The target is a rubredoxin from Oscillospiraceae, a member of a family of small iron-binding electron carriers. The site lies toward its C-terminus, where a helical face and neighboring loops present lysines and arginines alongside nonpolar side chains.

Target sequence: MENKKYKCAKCGYTYDPEVGDPKHGIEPGTPFEELPDDWKCPRCRKPKDQFVEKEEKKEPTYMEEKNVILEAMKKAGEPLNAGKIAELTGLDRKIVDKAMAAMKKEGSIVSPVRCKWEPAEK

The starting design is a 64-residue minibinder with three helices: SFNYYPFKEENSRIAFDMLKDFVRAEIKKNGGKVTKDVIRDVVAEGYPEYLDELTDAYYYYFRN

Predicted complex (target, then binder):
Amino acid sequence: MENKKYKCAKCGYTYDPEVGDPKHGIEPGTPFEELPDDWKCPRCRKPKDQFVEKEEKKEPTYMEEKNVILEAMKKAGEPLNAGKIAELTGLDRKIVDKAMAAMKKEGSIVSPVRCKWEPAEK
Amino acid sequence: SFNYYPFKEENSRIAFDMLKDFVRAEIKKNGGKVTKDVIRDVVAEGYPEYLDELTDAYYYYFRN
Repeated sequence: MENKKYKCAKCGYTYDPEVGDPKHGIEPGTPFEELPDDWKCPRCRKPKDQFVEKEEKKEPTYMEEKNVILEAMKKAGEPLNAGKIAELTGLDRKIVDKAMAAMKKEGSIVSPVRCKWEPAEK
Repeated sequence: SFNYYPFKEENSRIAFDMLKDFVRAEIKKNGGKVTKDVIRDVVAEGYPEYLDELTDAYYYYFRN
């Protein structure tokens, strides 16, 4: 069962399958795809076809963040500062800062040039 | 103890710890003279988004 959230394109109401819409007879656990065709946004009453799938922002785990950062470093082929790493990876800057601090502590990255970092492994 | 320094957020403290050895090395190259100009040069290269905050923090840290 996909529990993807959907957002009303007009008003921004988010349908969360885990919550449902009990006031309108939709039980918790009801996927958006199973909503009746005549179901409407409980906030603005727009039809179901006005909803777009909300791409769920999965907060990456440290291991996912580490892998993304290392891959960007290897692709660049040169030492990078944290700002460039955030730019290349698209990760939030605070996430990059925390991940790089942990990576430095565990020995996954080294600094061959002032303020720049590269993978400890080739 | 520098644990008291009022960093505005956890990430500026993290950035401080990441650059500390670089700042120390530049101060040593500057004859041990702790100046904001030397510190700013390193901070601007590594974490320009925290430029003023980290410059002030390092200036306080290395003079004490």

All structures and binding outcomes here are computed predictions, with nothing measured. Each variant is built on and compared with the reference, meaning the best design so far.

N11Q/D17Q alters the binder's first helix, where Asn11 rests against target Lys94 and hydrogen bonds to target Asp97, while Asp17 grazes target Lys104. On this prediction, the pair would make binding far weaker. No reliable pose emerges. The longer glutamine may misplace the hydrogen bond, though the lost charge at position 17 could also matter.

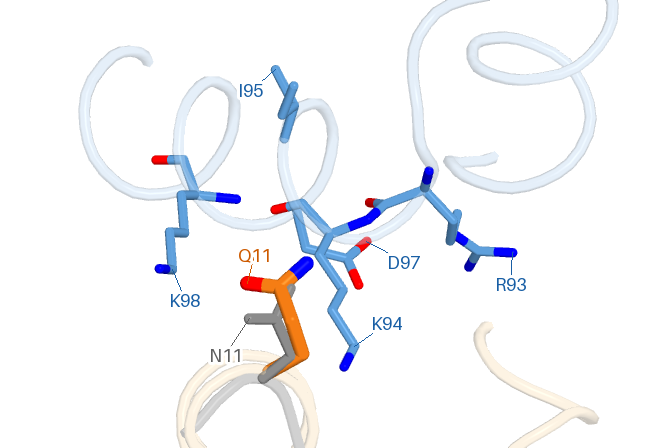
N11Q is laid onto the reference pose near target Lys94 and Asp97, with the old side chain gray, the new one orange and target residues blue. Dashes in these pictures mark polar contacts in a single prediction; the text goes by what most predictions agree on, which may be fewer bonds.

E9D/F22P changes binder Glu9, which forms a salt bridge with target Lys94, and binder Phe22, which nestles against target Ser111, Arg114, Cys115 and Trp117. The variant is classed as reducing predicted affinity. Asp9 hardly reaches the lysine, Pro22 keeps only the arginine, and binder Glu26 and Asp41 lose, respectively, packing and a salt bridge with that arginine. Proline probably leaves a gap and strains the helix.

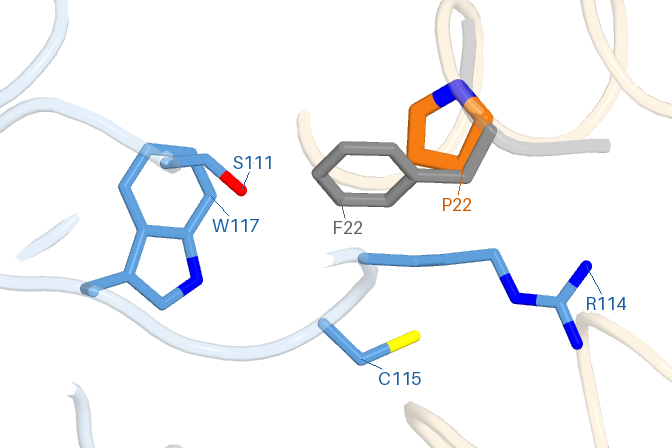
F22P is shown with target Ser111, Arg114, Cys115 and Trp117.

E9Y/V42E replaces the same Glu9 along with Val42, which leans on target Arg114 from the binder's second helix. Engineered into the reference, these swaps are predicted to loosen binding greatly. The binder cannot be placed with confidence. Losing the salt bridge or putting a charge where valine packed could each be responsible.

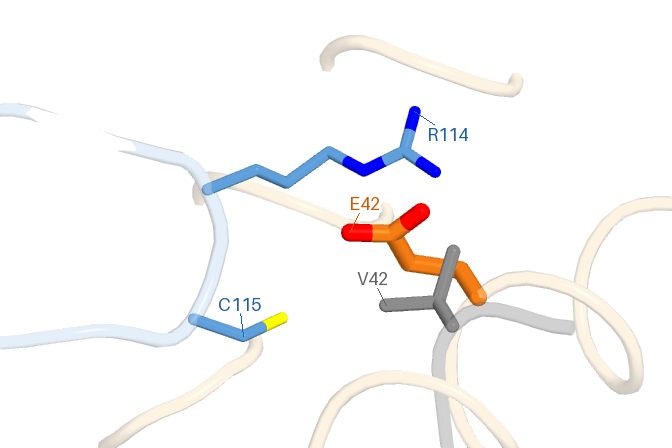
V42E is shown beside target Arg114 and Cys115.

F2P/E26D swaps binder Phe2, a loop residue without steady target contact, and Glu26, which lies against target Arg114 and pairs with its charge. On this prediction, binding would be stronger, and the variant becomes the reference. Pro2 makes no steady contact either, Asp26 keeps the salt bridge, and the backbone of binder Gly46 gains a hydrogen bond to target Arg93. The shorter acid may let the binder settle better, but neither swap is tested alone.

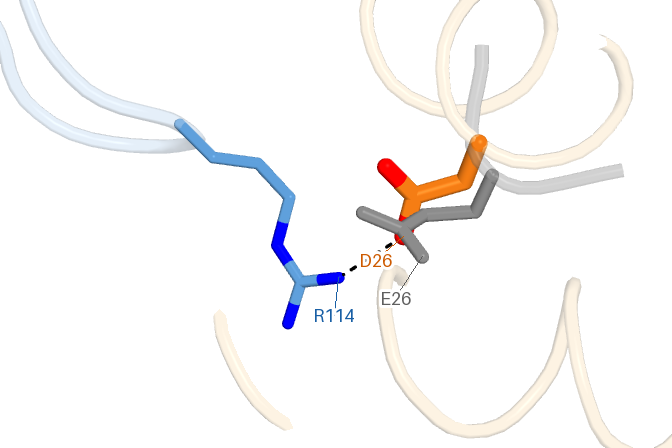
E26D is shown with target Arg114.

F22Y adds a hydroxyl to the binder ring that sits among target Ser111, Arg114, Cys115 and Trp117. The prediction classes it as strongly affinity-reducing. No dependable pose remains, which suggests that this spot cannot accommodate the extra length or polarity.

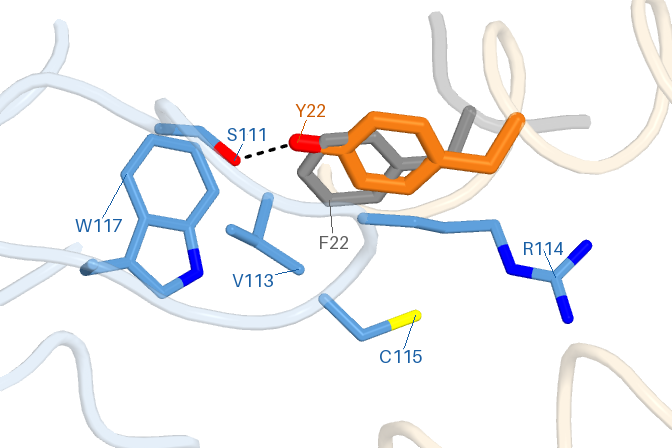
F22Y is shown among target Ser111, Val113, Arg114, Cys115 and Trp117.

F22L replaces that ring, against the same target residues, with a smaller branched side chain. Built into the reference, it is expected to loosen binding sharply. The placement is again uncertain. Leucine is nonpolar too, so the ring's size and flat shape probably matter.

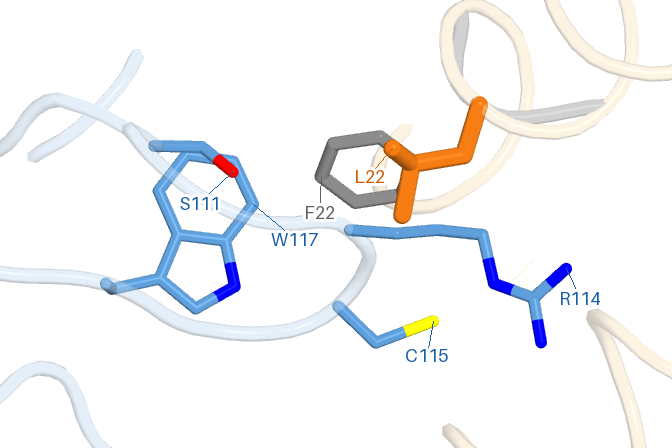
F22L is overlaid on the reference pose by target Ser111, Arg114, Cys115 and Trp117.

M18R changes the binder methionine that lies across target Met100, Ala101, Lys104 and Trp117. On this prediction, it would make binding much weaker. No trustworthy complex results, plausibly because a positive charge lands on a largely nonpolar patch beside a lysine.

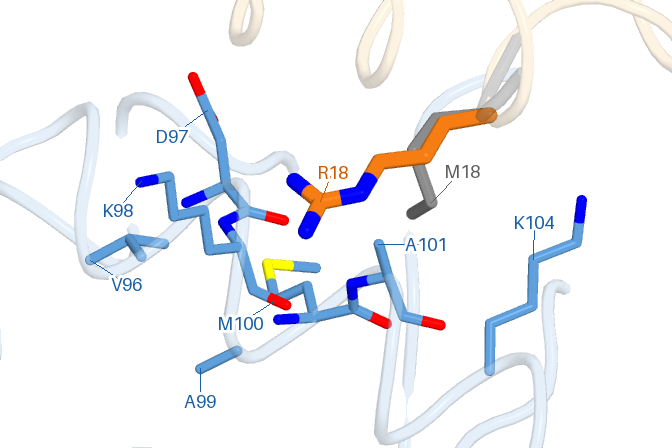
M18R is laid onto the reference pose near target Met100, Ala101 and Lys104.

N11E/G46W alters binder Asn11, which hydrogen bonds to target Asp97 and the Lys94 backbone, and binder Gly46, whose backbone bonds to target Arg93. The computed class is strongly affinity-reducing. With no settled pose, the reasons are tentative: glutamate may repel the target aspartate, and tryptophan may not fit where glycine did.

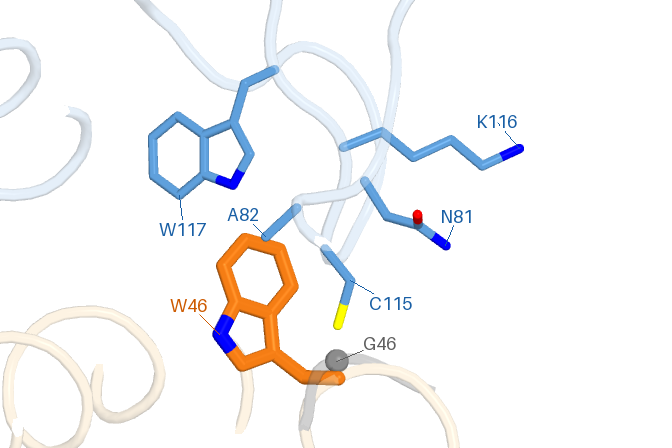
G46W is overlaid on the reference pose near target Asn81, Ala82, Cys115 and Trp117.

Y58H lies in the binder's third helix, where Tyr58 has no lasting contact with the target. Introduced into the reference, it tightens predicted binding and is carried forward. His58 makes no steady contact either, while binder Asn11 loses its hydrogen bond to the target Lys94 backbone and binder Tyr47 loses its bond to target Asp97. The contacts do not explain the gain.

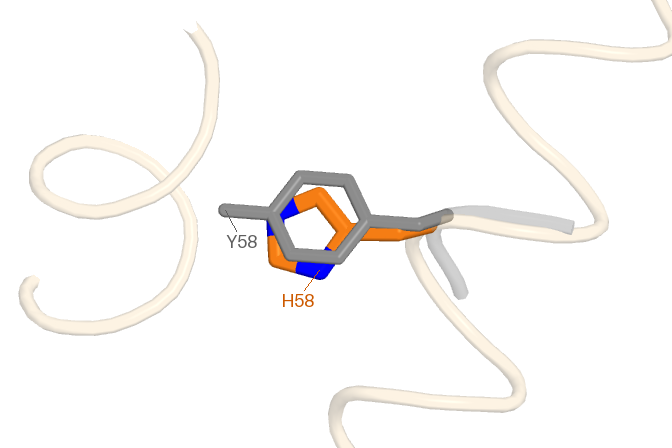
Y58H is shown with no target residue near enough to draw.

G46A adds a methyl group to the binder glycine whose backbone bonds to target Arg93. On this prediction, binding would be weaker. Yet Ala46 keeps that bond and touches target Cys115, and binder Tyr47 regains its bond to target Asp97. Added contacts need not mean a better fit, and the methyl may crowd a close approach.

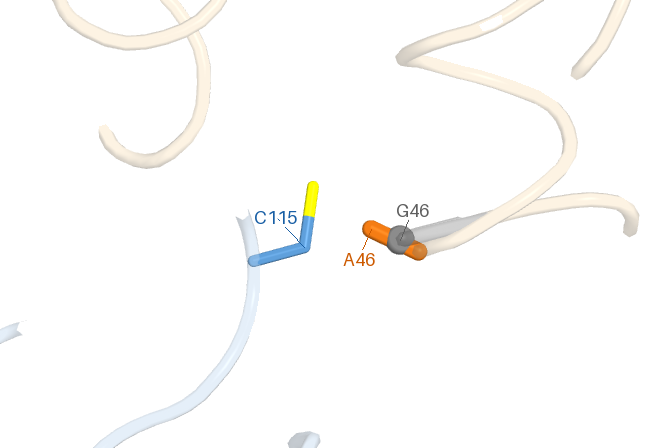
G46A is shown next to target Cys115.

E9Y/V42K replaces the binder glutamate paired with target Lys94 and the valine resting on target Arg114. This variant is classed as greatly reducing predicted affinity. It has no reliable pose. Lysine could repel the arginine, but both charges tried at position 42 come with E9Y, so the blame cannot be assigned.

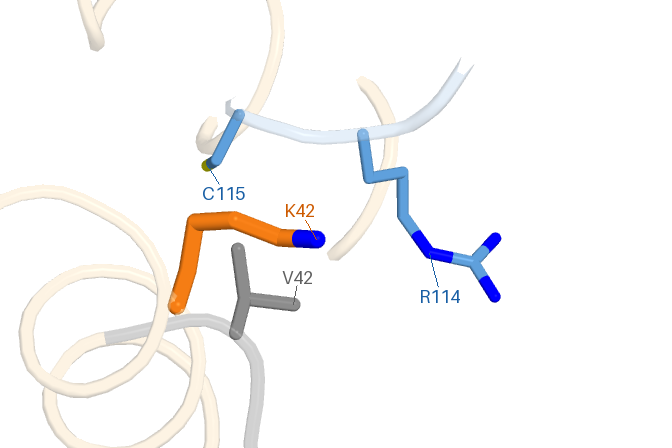
V42K is shown beside target Arg114 and Cys115.

D41E lengthens a second-helix acid that forms a salt bridge with target Arg114. Engineered into the reference, it roughly preserves modelled binding and is not kept. Glu41 holds the bridge, and binder Tyr47 picks up contact with target Ala82. Either acid seems able to reach the arginine.

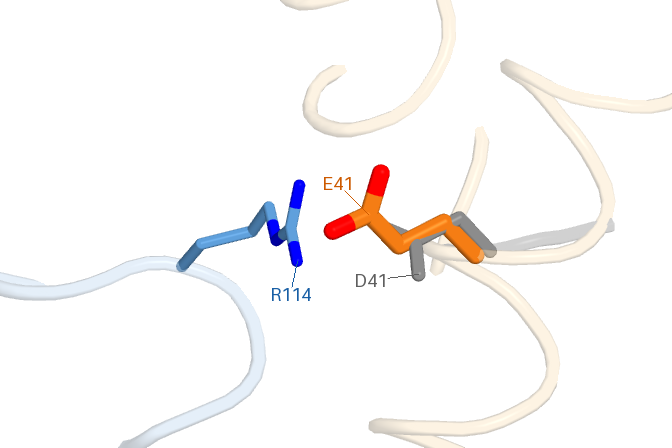
D41E is shown with target Arg114.

D26L/E45R changes binder Asp26 and Glu45, both paired with target Arg114, with Glu45 also touching target Cys115. On this prediction, the swaps would make binding far weaker. No convincing pose is found. Removing one negative charge and reversing another probably spoils the acidic surroundings of the arginine.

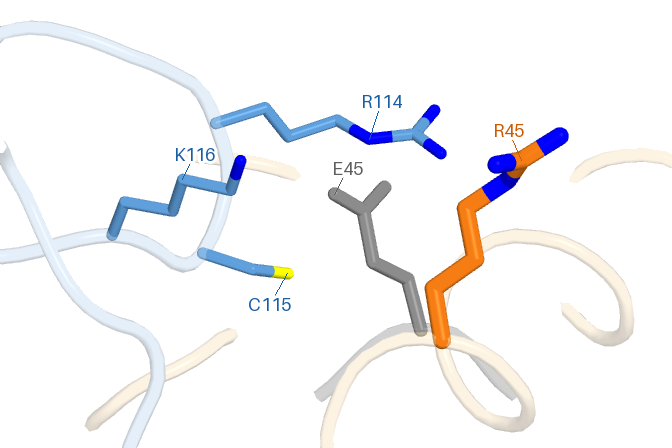
E45R is laid onto the reference pose by target Arg114, Cys115 and Lys116.

E9D by itself shortens the binder loop acid that pairs with target Lys94. It is classed as about neutral for predicted affinity, and the reference stands. Asp9 has no steady target contact, while binder Asn11 bonds to the target Lys94 backbone and binder Tyr47 meets target Ala82. The salt bridge thus looks dispensable, which points to proline as the likelier problem in E9D/F22P.

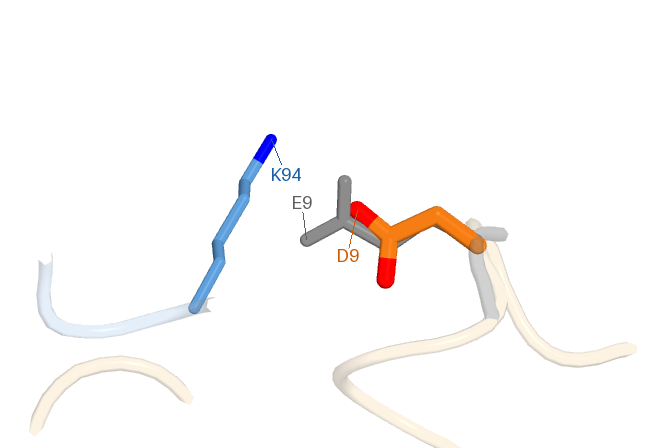
E9D is shown with target Lys94.

M18W/D26S swaps the binder methionine covering target Met100, Ala101, Lys104 and Trp117, and the aspartate paired with target Arg114. Placed in the reference, the pair is predicted to loosen binding severely. The complex is left uncertain. Tryptophan may be too bulky and rigid for the patch, and serine cannot form the salt bridge.

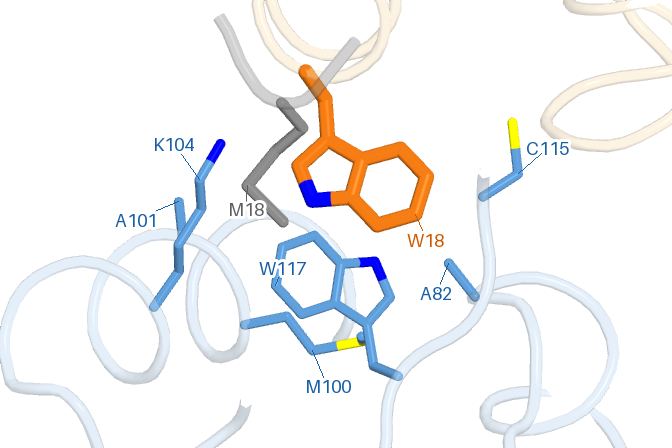
M18W is shown among target Met100, Ala101, Lys104 and Trp117.

I14D/D17W changes binder Ile14, which lies against target Asp97 and Lys98, and binder Asp17, which brushes target Lys104. On this prediction, binding would be much weaker. Asp14 touches target Lys98 and Ala101 and forms a salt bridge with that lysine, while Trp17 only skims Lys104. The bridge probably cannot repay the loss of nonpolar packing near an acidic target residue, although the tryptophan may contribute.

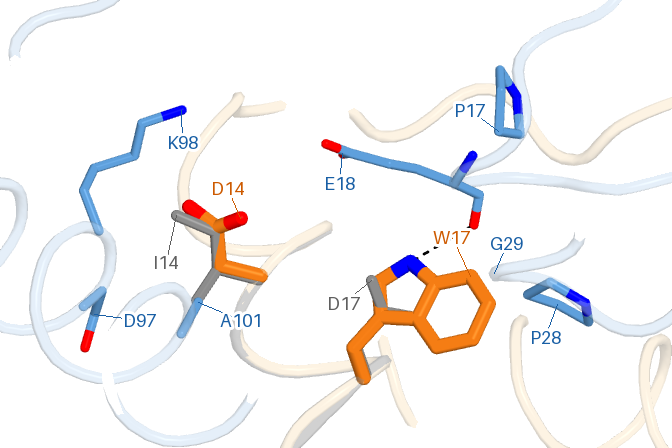
I14D/D17W is shown with the old binder laid onto the new pose, near target residues including Asp97, Lys98 and Ala101.

N11H/Y47E alters binder Asn11, which contacts target Lys94 and hydrogen bonds to target Asp97, and binder Tyr47, a loop residue resting on target Arg93 and Asp97. The computed class is roughly affinity-neutral, so neither swap is kept. His11 reproduces the asparagine's contacts. Glu47 pairs with the arginine but sits near the aspartate's like charge, and binder Glu49 loses its own bridge to that arginine, so gains and losses may cancel.

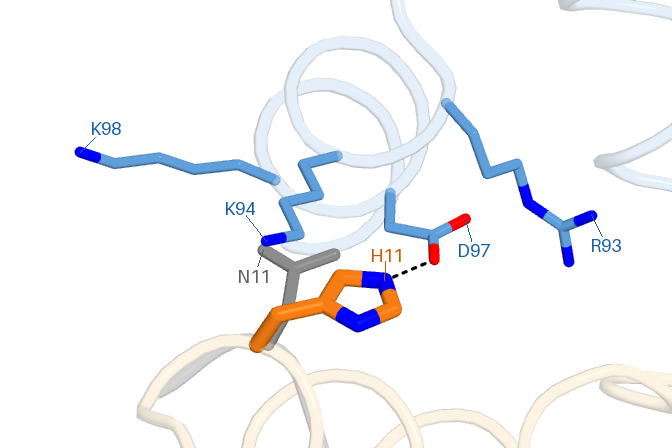
N11H is shown with target Arg93, Lys94, Asp97 and Lys98.

E9G/F22Y removes the binder side chain paired with target Lys94 and adds a hydroxyl to the ring beside target Ser111, Arg114, Cys115 and Trp117. Engineered into the reference, the swaps greatly loosen predicted binding. No pose is dependable. F22Y alone behaves the same way, so it is probably enough to account for this.

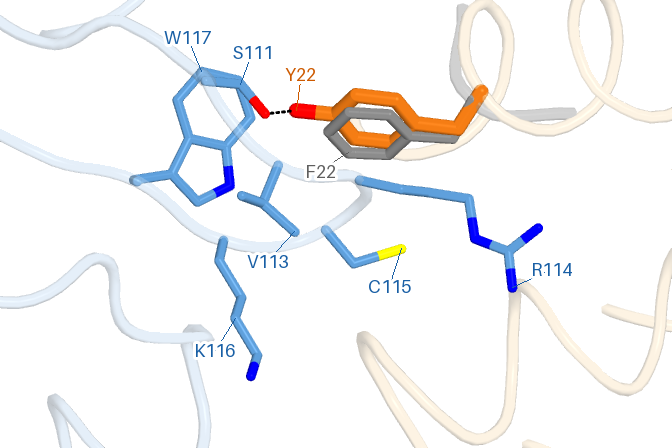
F22Y is shown against target Ser111 and the stretch from Val113 to Trp117.

Y47H/E49M replaces binder Tyr47, which rests on target Arg93 and Asp97, and binder Glu49, which pairs with that arginine but lies close to the aspartate. On this prediction, binding would be stronger, and the variant becomes the reference. His47 keeps the packing and hydrogen bonds to both target residues, while Met49 only grazes the arginine. The new bonds and relief of charge repulsion may both help, but their shares cannot be separated.

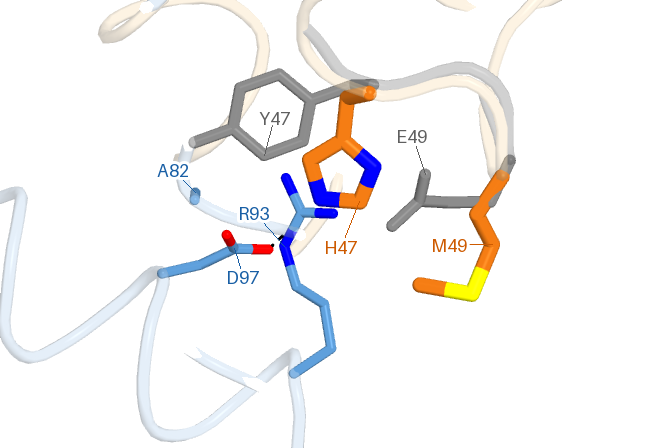
Y47H/E49M is shown with target Ala82, Arg93 and Asp97.

The best design overall carries F2P/E26D/Y47H/E49M/Y58H. Its interface is modelled with confidence, and its predicted binding is far stronger than that of the start.

Final sequence: SPNYYPFKEENSRIAFDMLKDFVRADIKKNGGKVTKDVIRDVVAEGHPMYLDELTDAHYYYFRN

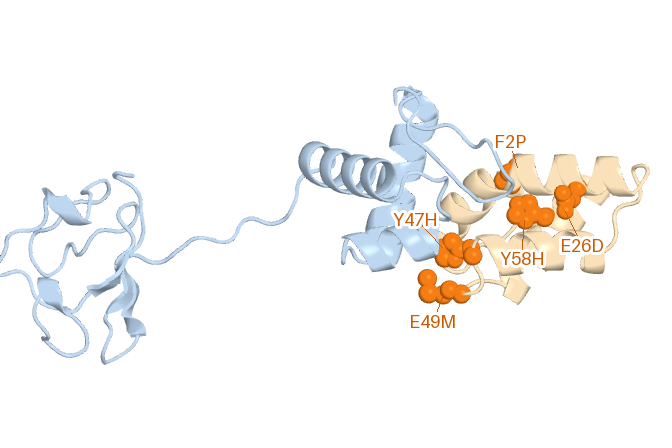
The final complex is shown with the target pale blue, the binder pale orange and the side chains that differ from the start as orange spheres.

The predictions favor a nonpolar stripe on the binder's first helix: Ile14 against target Asp97 and Lys98, Met18 across the patch around target Met100 and Trp117, and Phe22 against the adjoining loop. The evidence is clearest at position 22, where neither tyrosine nor leucine substitutes, and at 18, where arginine is strongly disfavored.

Around that stripe, they favor acids at binder positions 26, 41 and 45 facing target Arg114, with Val42 packed alongside. The final model also pairs binder Asp21 with target Lys104. Near target Asp97, neutral hydrogen-bonding side chains appear to suit best, such as asparagine or histidine at binder position 11 and histidine at 47, the latter together with an uncharged residue at 49. Glycine is preferred at 46, while the salt bridge from position 9 appears optional. The predictions argue against charges in the nonpolar stripe, added bulk at 46 and stripping the acids around target Arg114, though that last point rests on paired swaps.